Interviewer: The target is a DUF1934 domain-containing protein from Negativicutes.

Its sequence: MNKVIVSVVGTQKDVYGEENRIELLTVGRHYLKNGINYISYQDSESTGMEGTATLLKVGEDCVTLVRKGQVEHTQQFKLQESSSSLYRTPYGDMTLTILTNNLDISFGSASGTIDIGYELVVDGQWQSANHLYIKICADNNVCNAVN

The starting minibinder: NRRRRRRRELFFRFLFNLFFLFVFFLFSSRVVALLRELIELLVDNADDDDEDDEAIKPLVERISDKLDDDKRRVFEEFLSIIRRKVRRYRRRNR

This is the structural model for those sequences.
């Protein structure tokens, strides 16, 4: 299990045509097991481990997000497939559907990238077109040298 | 009132879109639970004319205190986006 720098760029275009962008550079952990790349990261208060990490399982042709603990969730991204989950709220249950329309996974010995394009649909109603670009650097000098 | 509840349900789904995309991938289970509470509180107050959002301030501070600088910056951007959407909702439902 190795310390890595995780760079995330997320963008979204919603039902009003509004474009939103979030960028994060943070520290996570990475390991490879049976051909699957696992990436985890936590916020700064998580030293107690009861809040549990968010885990990305990166296979050859799919990405699975697994969250354990107080808020549990599993979400799969696989090209040309929908992935649905149920979300219970004080306002009723919502069926969340992810439609993955772009998925590009590339991992080498020193770095990896994950490029996901997907649409979010809630109870059959389209919400947004979304894009996540995630870069993993096993060597801190490589990521920091780019600045 | 059924119409008011229906509007709140639709607005919650709209805000959840941002919550799911940005927040869900980046934050721990504990922080995500607090962010769910924040969205619920914003929806509960969405029909009020008060744009100060004083009701959410203690929760925003609790969330910020649990985050390092990098994740706090992401949270502030998320909050900025959410506030813009709340303002749009209020204008359309006045």
């Amino acid at each position: 299990m190795n310390k890595v720098i995780v760079s995330v760029v997320g963008t979204q275009k919603d039902v009003y045509g509004e474009e939103n962008r979030i960028e994060l550079l943070t520290v996570g952990r990475h390991y490879l097991k049976n051909g699957i790349n696992y990436i985890s990261y936590q916020d700064s208060e998580s030293t107690g481990m009861e809040g549990t990490a968010t885990l990305l399982k990166v296979g050859e042709d799919c990405v699975t997000l697994v969250r354990k603990g107080q808020v549990e969730h599993t979400q799969q991204f696989k090209l040309q497939e929908s992935s649905s989950s149920l979300y219970r709220t004080p306002y009723g249950d919502m069926t969340l559907t992810i439609l993955t329309n772009n998925l590009d996974i590339s991992f080498g010995s020193a770095s990896g990238t994950i490029d996901i394009g997907y649409e979010l649909v809630v109870d059959g109603q389209w919400q947004s077109a979304n894009h996540l670009y995630i870069k993993i650097c096993a060597d801190n000098n490589v990521c920091n040298a780019v600045n | 009132n059924r119409r008011r509840r229906r509007r709140r349900e639709l607005f919650f789904r709209f805000l959840f879109n941002l919550f799911f995309l940005f927040v869900f991938f980046l934050f721990s289970s504990r922080v995500v639970a607090l962010l769910r509470e924040l969205i619920e509180l914003l929806v509960d107050n969405a029909d009020d004319d008060d744009e100060d959002d004083e009701a959410i301030k203690p929760l925003v501070e609790r969330i910020s205190d649990k985050l390092d600088d990098d994740k706090r910056r992401v949270f502030e951007e998320f909050l900025s986006i959410i506030r813009r959407k709340v303002r749009r909702y209020r204008r359309r439902n006045r």

All structures and effects on binding here are computed predictions, not measurements.

The first mutant combines Glu9→Val, Asp68→Gly and Lys85→Leu. On the target, Glu9 touches Tyr91, Asp68 hydrogen-bonds to Ser44, and Lys85 forms salt bridges with Asp14 and Glu18. Can these substitutions be regarded as beneficial?

Designer: No, they are predicted to be highly detrimental, and no reliable pose emerges. Leucine cannot pair with the two target acids, which may contribute. The starting sequence remains the working design.

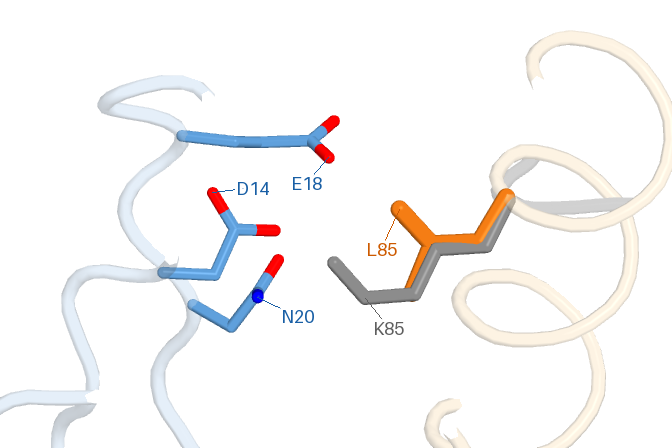
Lys85→Leu is overlaid on the earlier pose, with the old side chain gray, the new one orange, and target Asp14, Glu18 and Asn20 blue. Here and below, any dashes link polar atoms that lie close in one sampled model; a bond that most other predictions lack is treated as absent in the text.

Interviewer: Binder Phe12 rests on target Thr89 and Tyr91, Phe22 on the strands around Gly10 and Ile22, and Phe25 on Leu65, Phe77 and Leu132. Is a mutant with Phe12→Gln, Phe22→Asn and Phe25→Tyr worse at binding?

Designer: Yes, far worse in the prediction, which cannot place it with confidence. All three substitutions add polarity, probably spoiling hydrophobic packing.

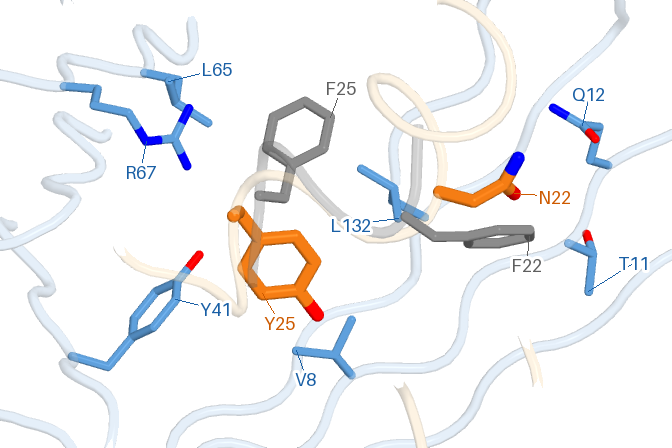
Phe25→Tyr and Phe22→Asn are overlaid on the earlier pose near target Val8, Gln12, Tyr41, Leu65 and Leu132.

Interviewer: Binder Arg36 hydrogen-bonds to the target's Arg88 backbone, Asp70 grazes its Leu24 and Leu25, and Arg84 bonds with its Glu18 and Asn20. Do Arg36→Lys, Asp70→Tyr and Arg84→Phe disrupt association?

Designer: Yes, modelled association is severely disrupted, leaving no trustworthy contacts. One plausible cause is that phenylalanine cannot replace Arg84's salt bridge and hydrogen bond.

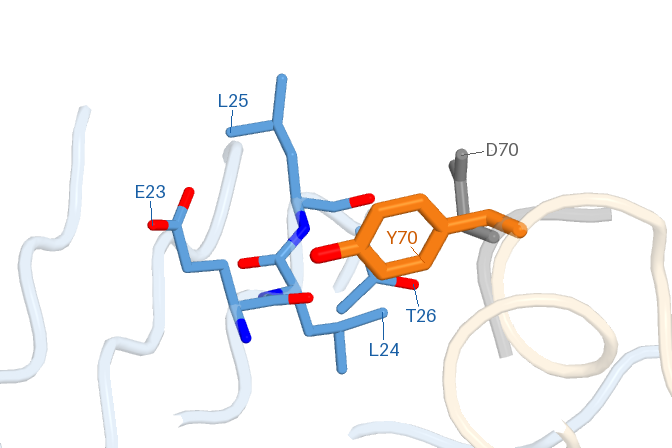
Asp70→Tyr is overlaid on the earlier pose beside target Glu23, Leu24, Leu25 and Thr26.

Interviewer: Binder Arg30 lightly touches the target near Glu45, and Asp44 hydrogen-bonds to target Tyr91. Do Arg30→Ser and Asp44→Glu benefit engagement?

Designer: No, they are computed to be inconsequential and are not kept. Ser30 gains a hydrogen bond to Glu45, while Glu44 only brushes Tyr91, so gain and loss may cancel.

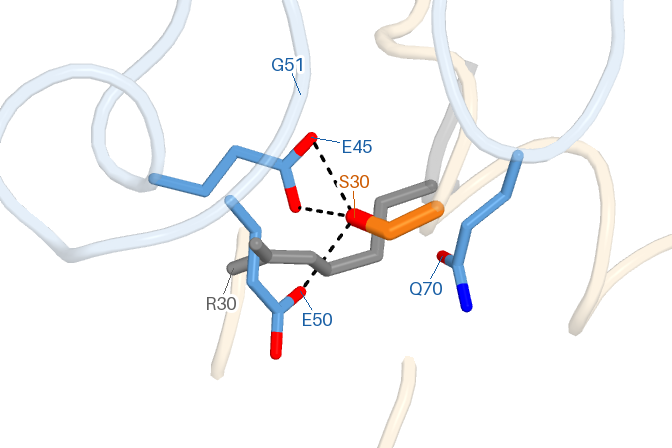
Arg30→Ser is shown with target Glu45, Glu50, Gly51 and Gln70.

Interviewer: Take Phe12→Arg with Asp68→Gly, altering the ring against target Thr89 and Tyr91 and the loop against target Ser44. Does this bind worse than the working design?

Designer: Yes, it is expected to bind much worse, and its placement is uncertain. A charge may suit the ring's site poorly, or glycine may loosen the binder's loop.

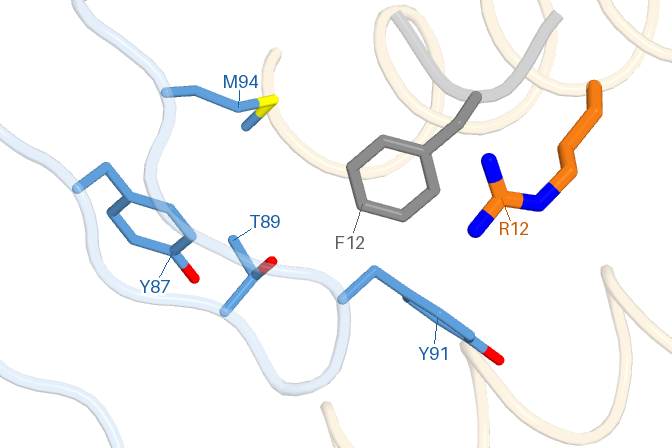
Phe12→Arg is shown with target Tyr87, Thr89, Tyr91 and Met94.

Interviewer: Binder Ser29 hydrogen-bonds to the backbone of target Gln70 and Val71, while its neighbour Arg30 makes only glancing contact. Do Ser29→Ala and Arg30→Ser disrupt association?

Designer: No, predicted association is essentially unaffected, and the working design stands. Ala29 rests against Gln70, and Ser30 bonds to target Glu45. The Ser29 hydroxyl seems dispensable in this pairing.

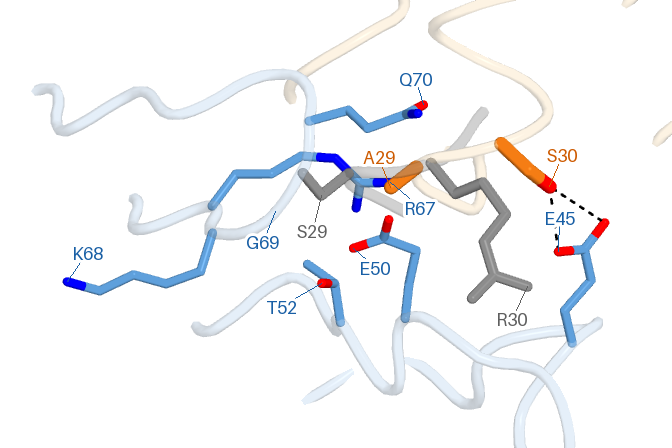
Ser29→Ala and Arg30→Ser appear with target Glu45, Arg67, Gly69 and Gln70.

Interviewer: Are Phe12→Leu and Phe24→Ile beneficial? Phe12 lies on target Thr89 and Tyr91, and Phe24 on target Leu65, Arg67, Val71 and His73.

Designer: No, their computed effect is negligible, so neither is adopted. Leu12 finds target Met94 and Val122, while Ile24 retains Leu65 and a backbone hydrogen bond to Arg67. Apparently neither position requires an aromatic ring.

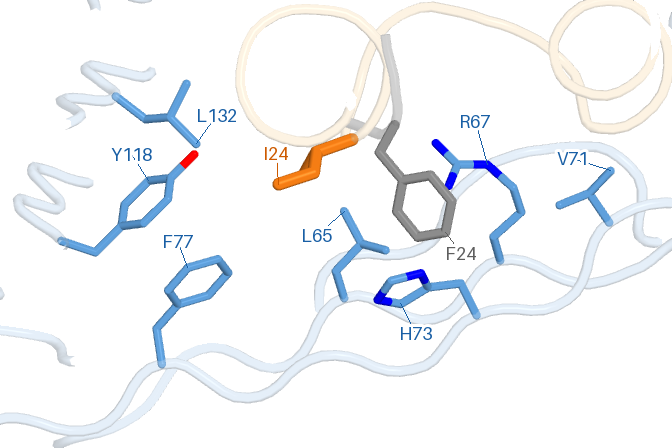
Phe24→Ile is shown with target Leu65, Arg67, Val71 and His73.

Interviewer: Binder Val43 leans on target Tyr91, and Arg84 pairs with target Glu18 and Asn20. Is the Val43→Leu, Arg84→His mutant a poorer binder?

Designer: Yes, much poorer by prediction, with no dependable pose. Histidine is shorter and mostly uncharged, so it probably loses the salt bridge, though leucine's extra bulk could also matter.

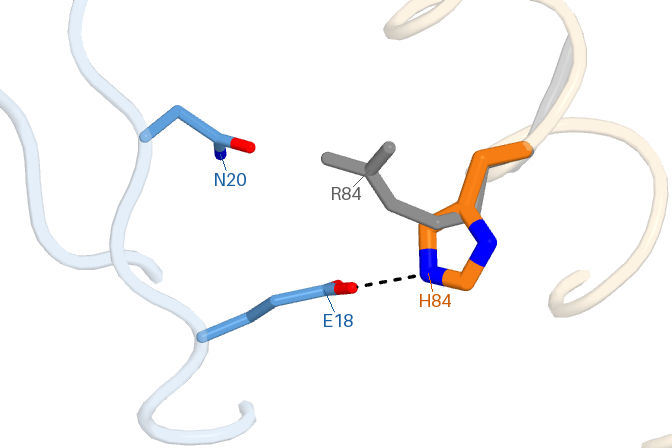
Arg84→His is shown with target Glu18 and Asn20.

Interviewer: Binder Ser28 hydrogen-bonds to target Asp43, Lys66 touches target Glu45, and Asp70 skims target Leu24 and Leu25. Do Ser28→Pro, Lys66→Arg and Asp70→Glu disrupt association?

Designer: No, they are predicted to promote it, and all three enter the working design. Pro28 sits against Asp43, Arg66 makes no lasting contact, and Glu70 packs against Leu24 and hydrogen-bonds to the Leu25 backbone. Proline may stiffen the binder's loop while the longer glutamate reaches the target strand, but their contributions cannot be separated.

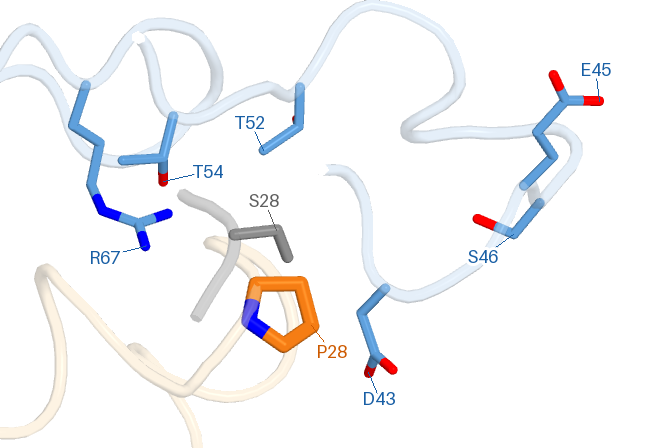
Ser28→Pro is shown with target Asp43, Glu45, Thr54 and Arg67.

Interviewer: Binder Phe22 now contacts target Ile22, Val23 has no consistent partner, and Arg30 grazes target Met49 and Gln70. Can Phe22→Asn, Val23→Ile and Arg30→Ile be considered beneficial?

Designer: No, they are modelled as strongly detrimental, and the new contacts cannot be trusted. Trading a large hydrophobic ring for a small amide is again a likely cause.

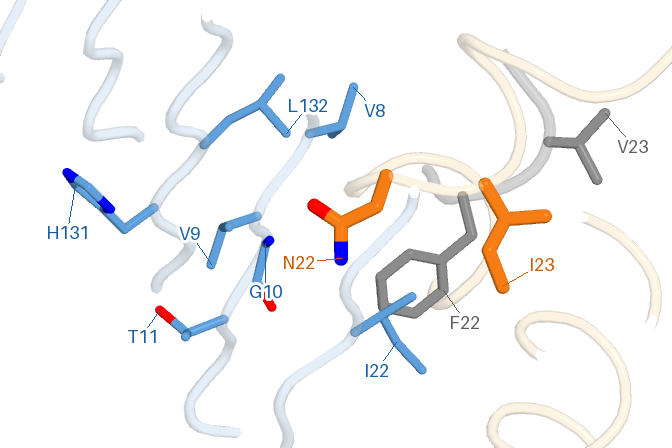
Phe22→Asn and Val23→Ile appear with target Val8, Gly10, Ile22 and Leu132.

Interviewer: Binder Lys71 brushes target Leu24, Thr26 and Asp43, Ile81 covers target Asn20 and Ile22, and Arg84 still bridges to target Glu18. Is binding worse with Lys71→Ile, Ile81→Gln and Arg84→His?

Designer: Yes, predicted binding is far worse, without a convincing pose. The binder's fourth helix may be losing both hydrophobic contact and charge pairing.

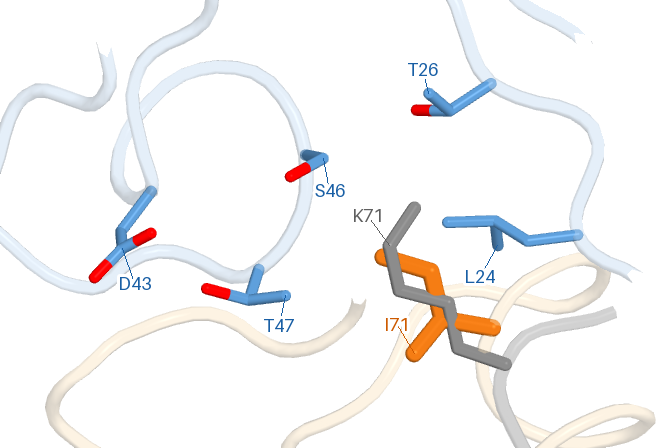
Lys71→Ile is shown with target Leu24, Thr26 and Asp43.

Interviewer: In the binder's first helix, Leu21 meets target Tyr118 and Leu120, and Leu26 meets target Leu24. Do Leu21→Phe and Leu26→Phe disrupt association?

Designer: No, computed association improves, and both are carried forward. Phe21 spreads over target Gly10, Thr11, Gln12, Asn20 and Ile22, and Phe26 over target Val6, Val8, Leu24 and Thr26. Binder Phe22 moves off Ile22. The broad rings probably cover these strands more fully, especially where glycine leaves room.

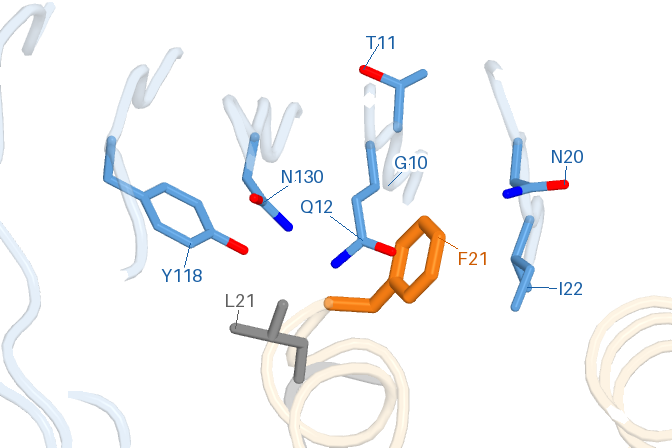
Leu21→Phe is shown with target Gly10, Gln12, Asn20, Ile22 and Tyr118.

Interviewer: Binder Phe22 now lies among target Leu65, Gln75, Phe77, Ile98 and Tyr118, while Glu40 contacts target Pro90 and Tyr91. Do Phe22→Ala and Glu40→Arg help engagement?

Designer: No, they are predicted to be detrimental. Arg40 preserves the packing on Pro90 and the backbone bond to Tyr91, but Ala22 has no stable contact. That points to the missing ring, although the charge reversal could contribute.

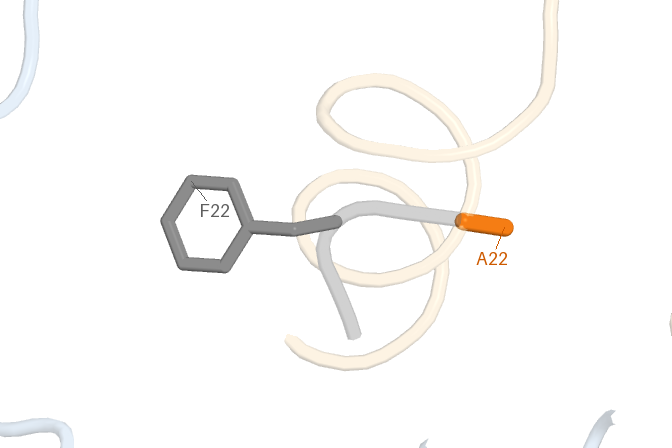
Phe22→Ala is shown with the old binder overlaid on the new pose and no target residue close enough to draw.

Interviewer: Binder Leu18 just reaches target Gln12, while Phe27 touches target Leu24 and bonds through its backbone to target Arg67. Is the Leu18→Ile, Phe27→Val mutant worse than the working design?

Designer: Yes, it is computed to be far worse, with an unresolved pose. Those modest contacts do not explain so large a drop. Both new side chains branch close to the backbone, which might strain the first helix and the loop after it.

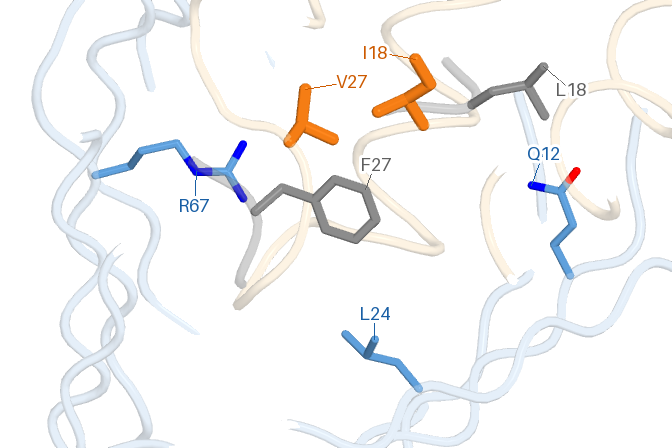
Phe27→Val and Leu18→Ile appear with target Gln12, Leu24 and Arg67.

Interviewer: Binder Ser29 bonds to the target backbone at Gln70 and Val71, and Arg30 skims Gln70. Do Ser29→Gln and Arg30→Thr interfere with association?

Designer: Yes, modelled association weakens. Gln29 adds hydrogen bonds to target Asp43 and Lys68, and Thr30 bonds to target Glu45. However, binder Phe20 loses target Tyr118 and Leu120, and Phe21 loses target Gly10. The local gains may come at the expense of seating the first helix.

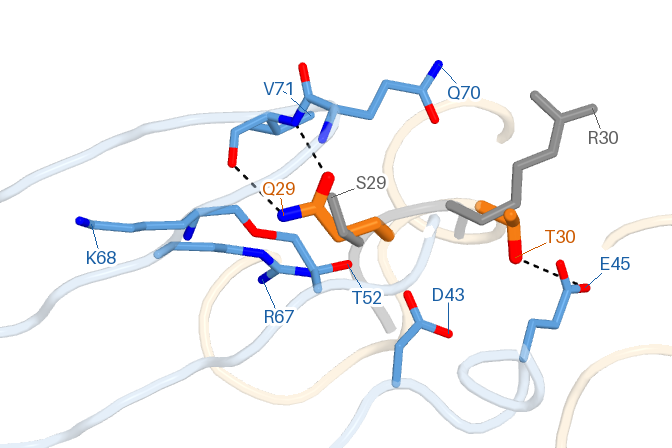
Ser29→Gln and Arg30→Thr appear with target Asp43, Glu45, Lys68, Gln70 and Val71.

Interviewer: Binder Val32 rests on target Arg67 and Val71, Glu70 bonds to target Leu25, and Arg84 to target Glu18 and Asn20. Are Val32→Asn, Glu70→Ser and Arg84→Gln beneficial?

Designer: No, they are expected to harm binding. The pose shifts, Asn32 and Ser70 make only faint contact, and Gln84 has no steady partner. Lost hydrophobicity, reach and charge may each play a part.

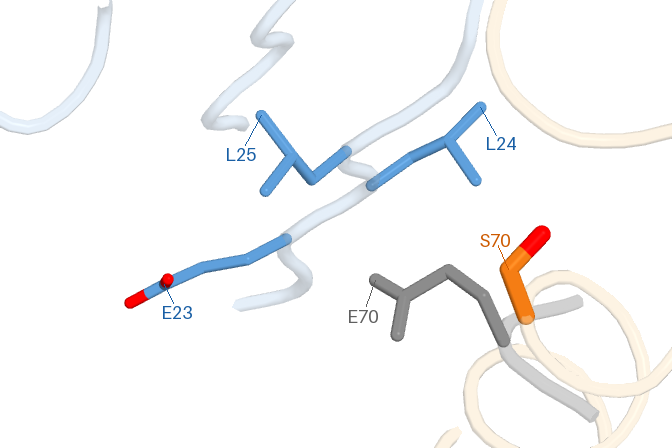
Glu70→Ser is shown with target Glu23, Leu24 and Leu25.

Interviewer: Binder Phe24 now offers just a backbone hydrogen bond to target Arg67, and Ala46, in a binder loop, has no regular contact. Is the Phe24→Pro, Ala46→Val mutant worse at binding?

Designer: No, it is predicted to bind better and becomes the working design. Pro24 packs against target Leu65 and makes a backbone hydrogen bond to target Gln42, while Val46 still lacks a partner. Binder Asn17 trades its bond to target Gln127 for bonds to Gln12 and Ser128. Proline may reshape the end of the first helix for a closer fit, though an indirect effect of Val46 remains possible.

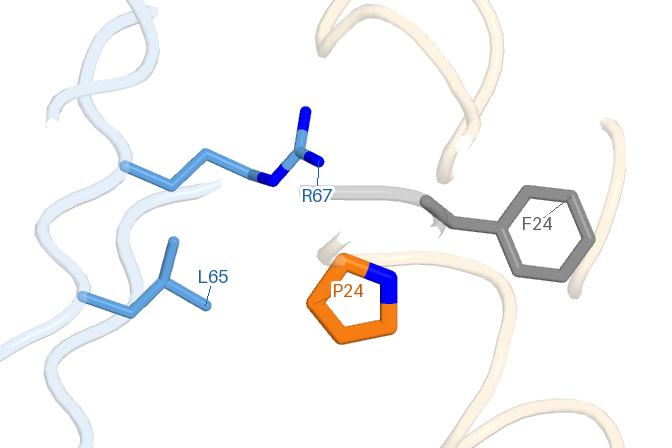
Phe24→Pro is shown with target Leu65 and Arg67.

Interviewer: Which design is best overall?

Designer: This one, which is predicted to bind far better than the start and has a confidently modelled interface. It carries Leu21→Phe, Phe24→Pro, Leu26→Phe, Ser28→Pro, Ala46→Val, Lys66→Arg and Asp70→Glu.

Its sequence: NRRRRRRRELFFRFLFNLFFFFVPFFFPSRVVALLRELIELLVDNVDDDDEDDEAIKPLVERISDRLDDEKRRVFEEFLSIIRRKVRRYRRRNR

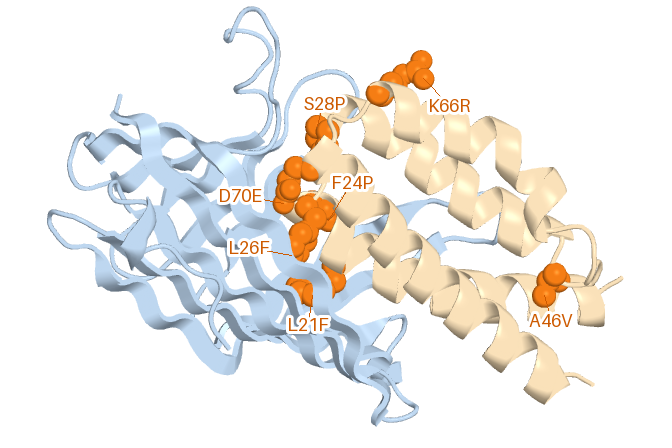
The final complex shows the target in pale blue and the binder in pale orange, with side chains that differ from the start as orange spheres.

Interviewer: What does this target want from a binder?

Designer: The predictions favor a first helix that lays large hydrophobic side chains across the target's strands. Binder Phe21, Phe22 and Phe26 gather around target Gly10, Phe25 meets target Leu65, Phe77 and Leu132, and Phe16 and Phe20 cover target Leu96. Binder position 12 appears to accept phenylalanine or leucine, and prolines fit at 24 and 28, where the helix gives way to a loop.

Around that core, they favor positive charges at binder positions 84, 85 and 88, facing target Asp14 and Glu18, and accommodate glutamate at 70 against target Leu24.

They argue against small or polar residues at binder position 22, polar or charged ones at 12, glycine at 68, and replacing Arg84. Extra hydrogen bonds from positions 29 and 30 bring no predicted gain. Because every mutant combines substitutions, each of these preferences remains an inference.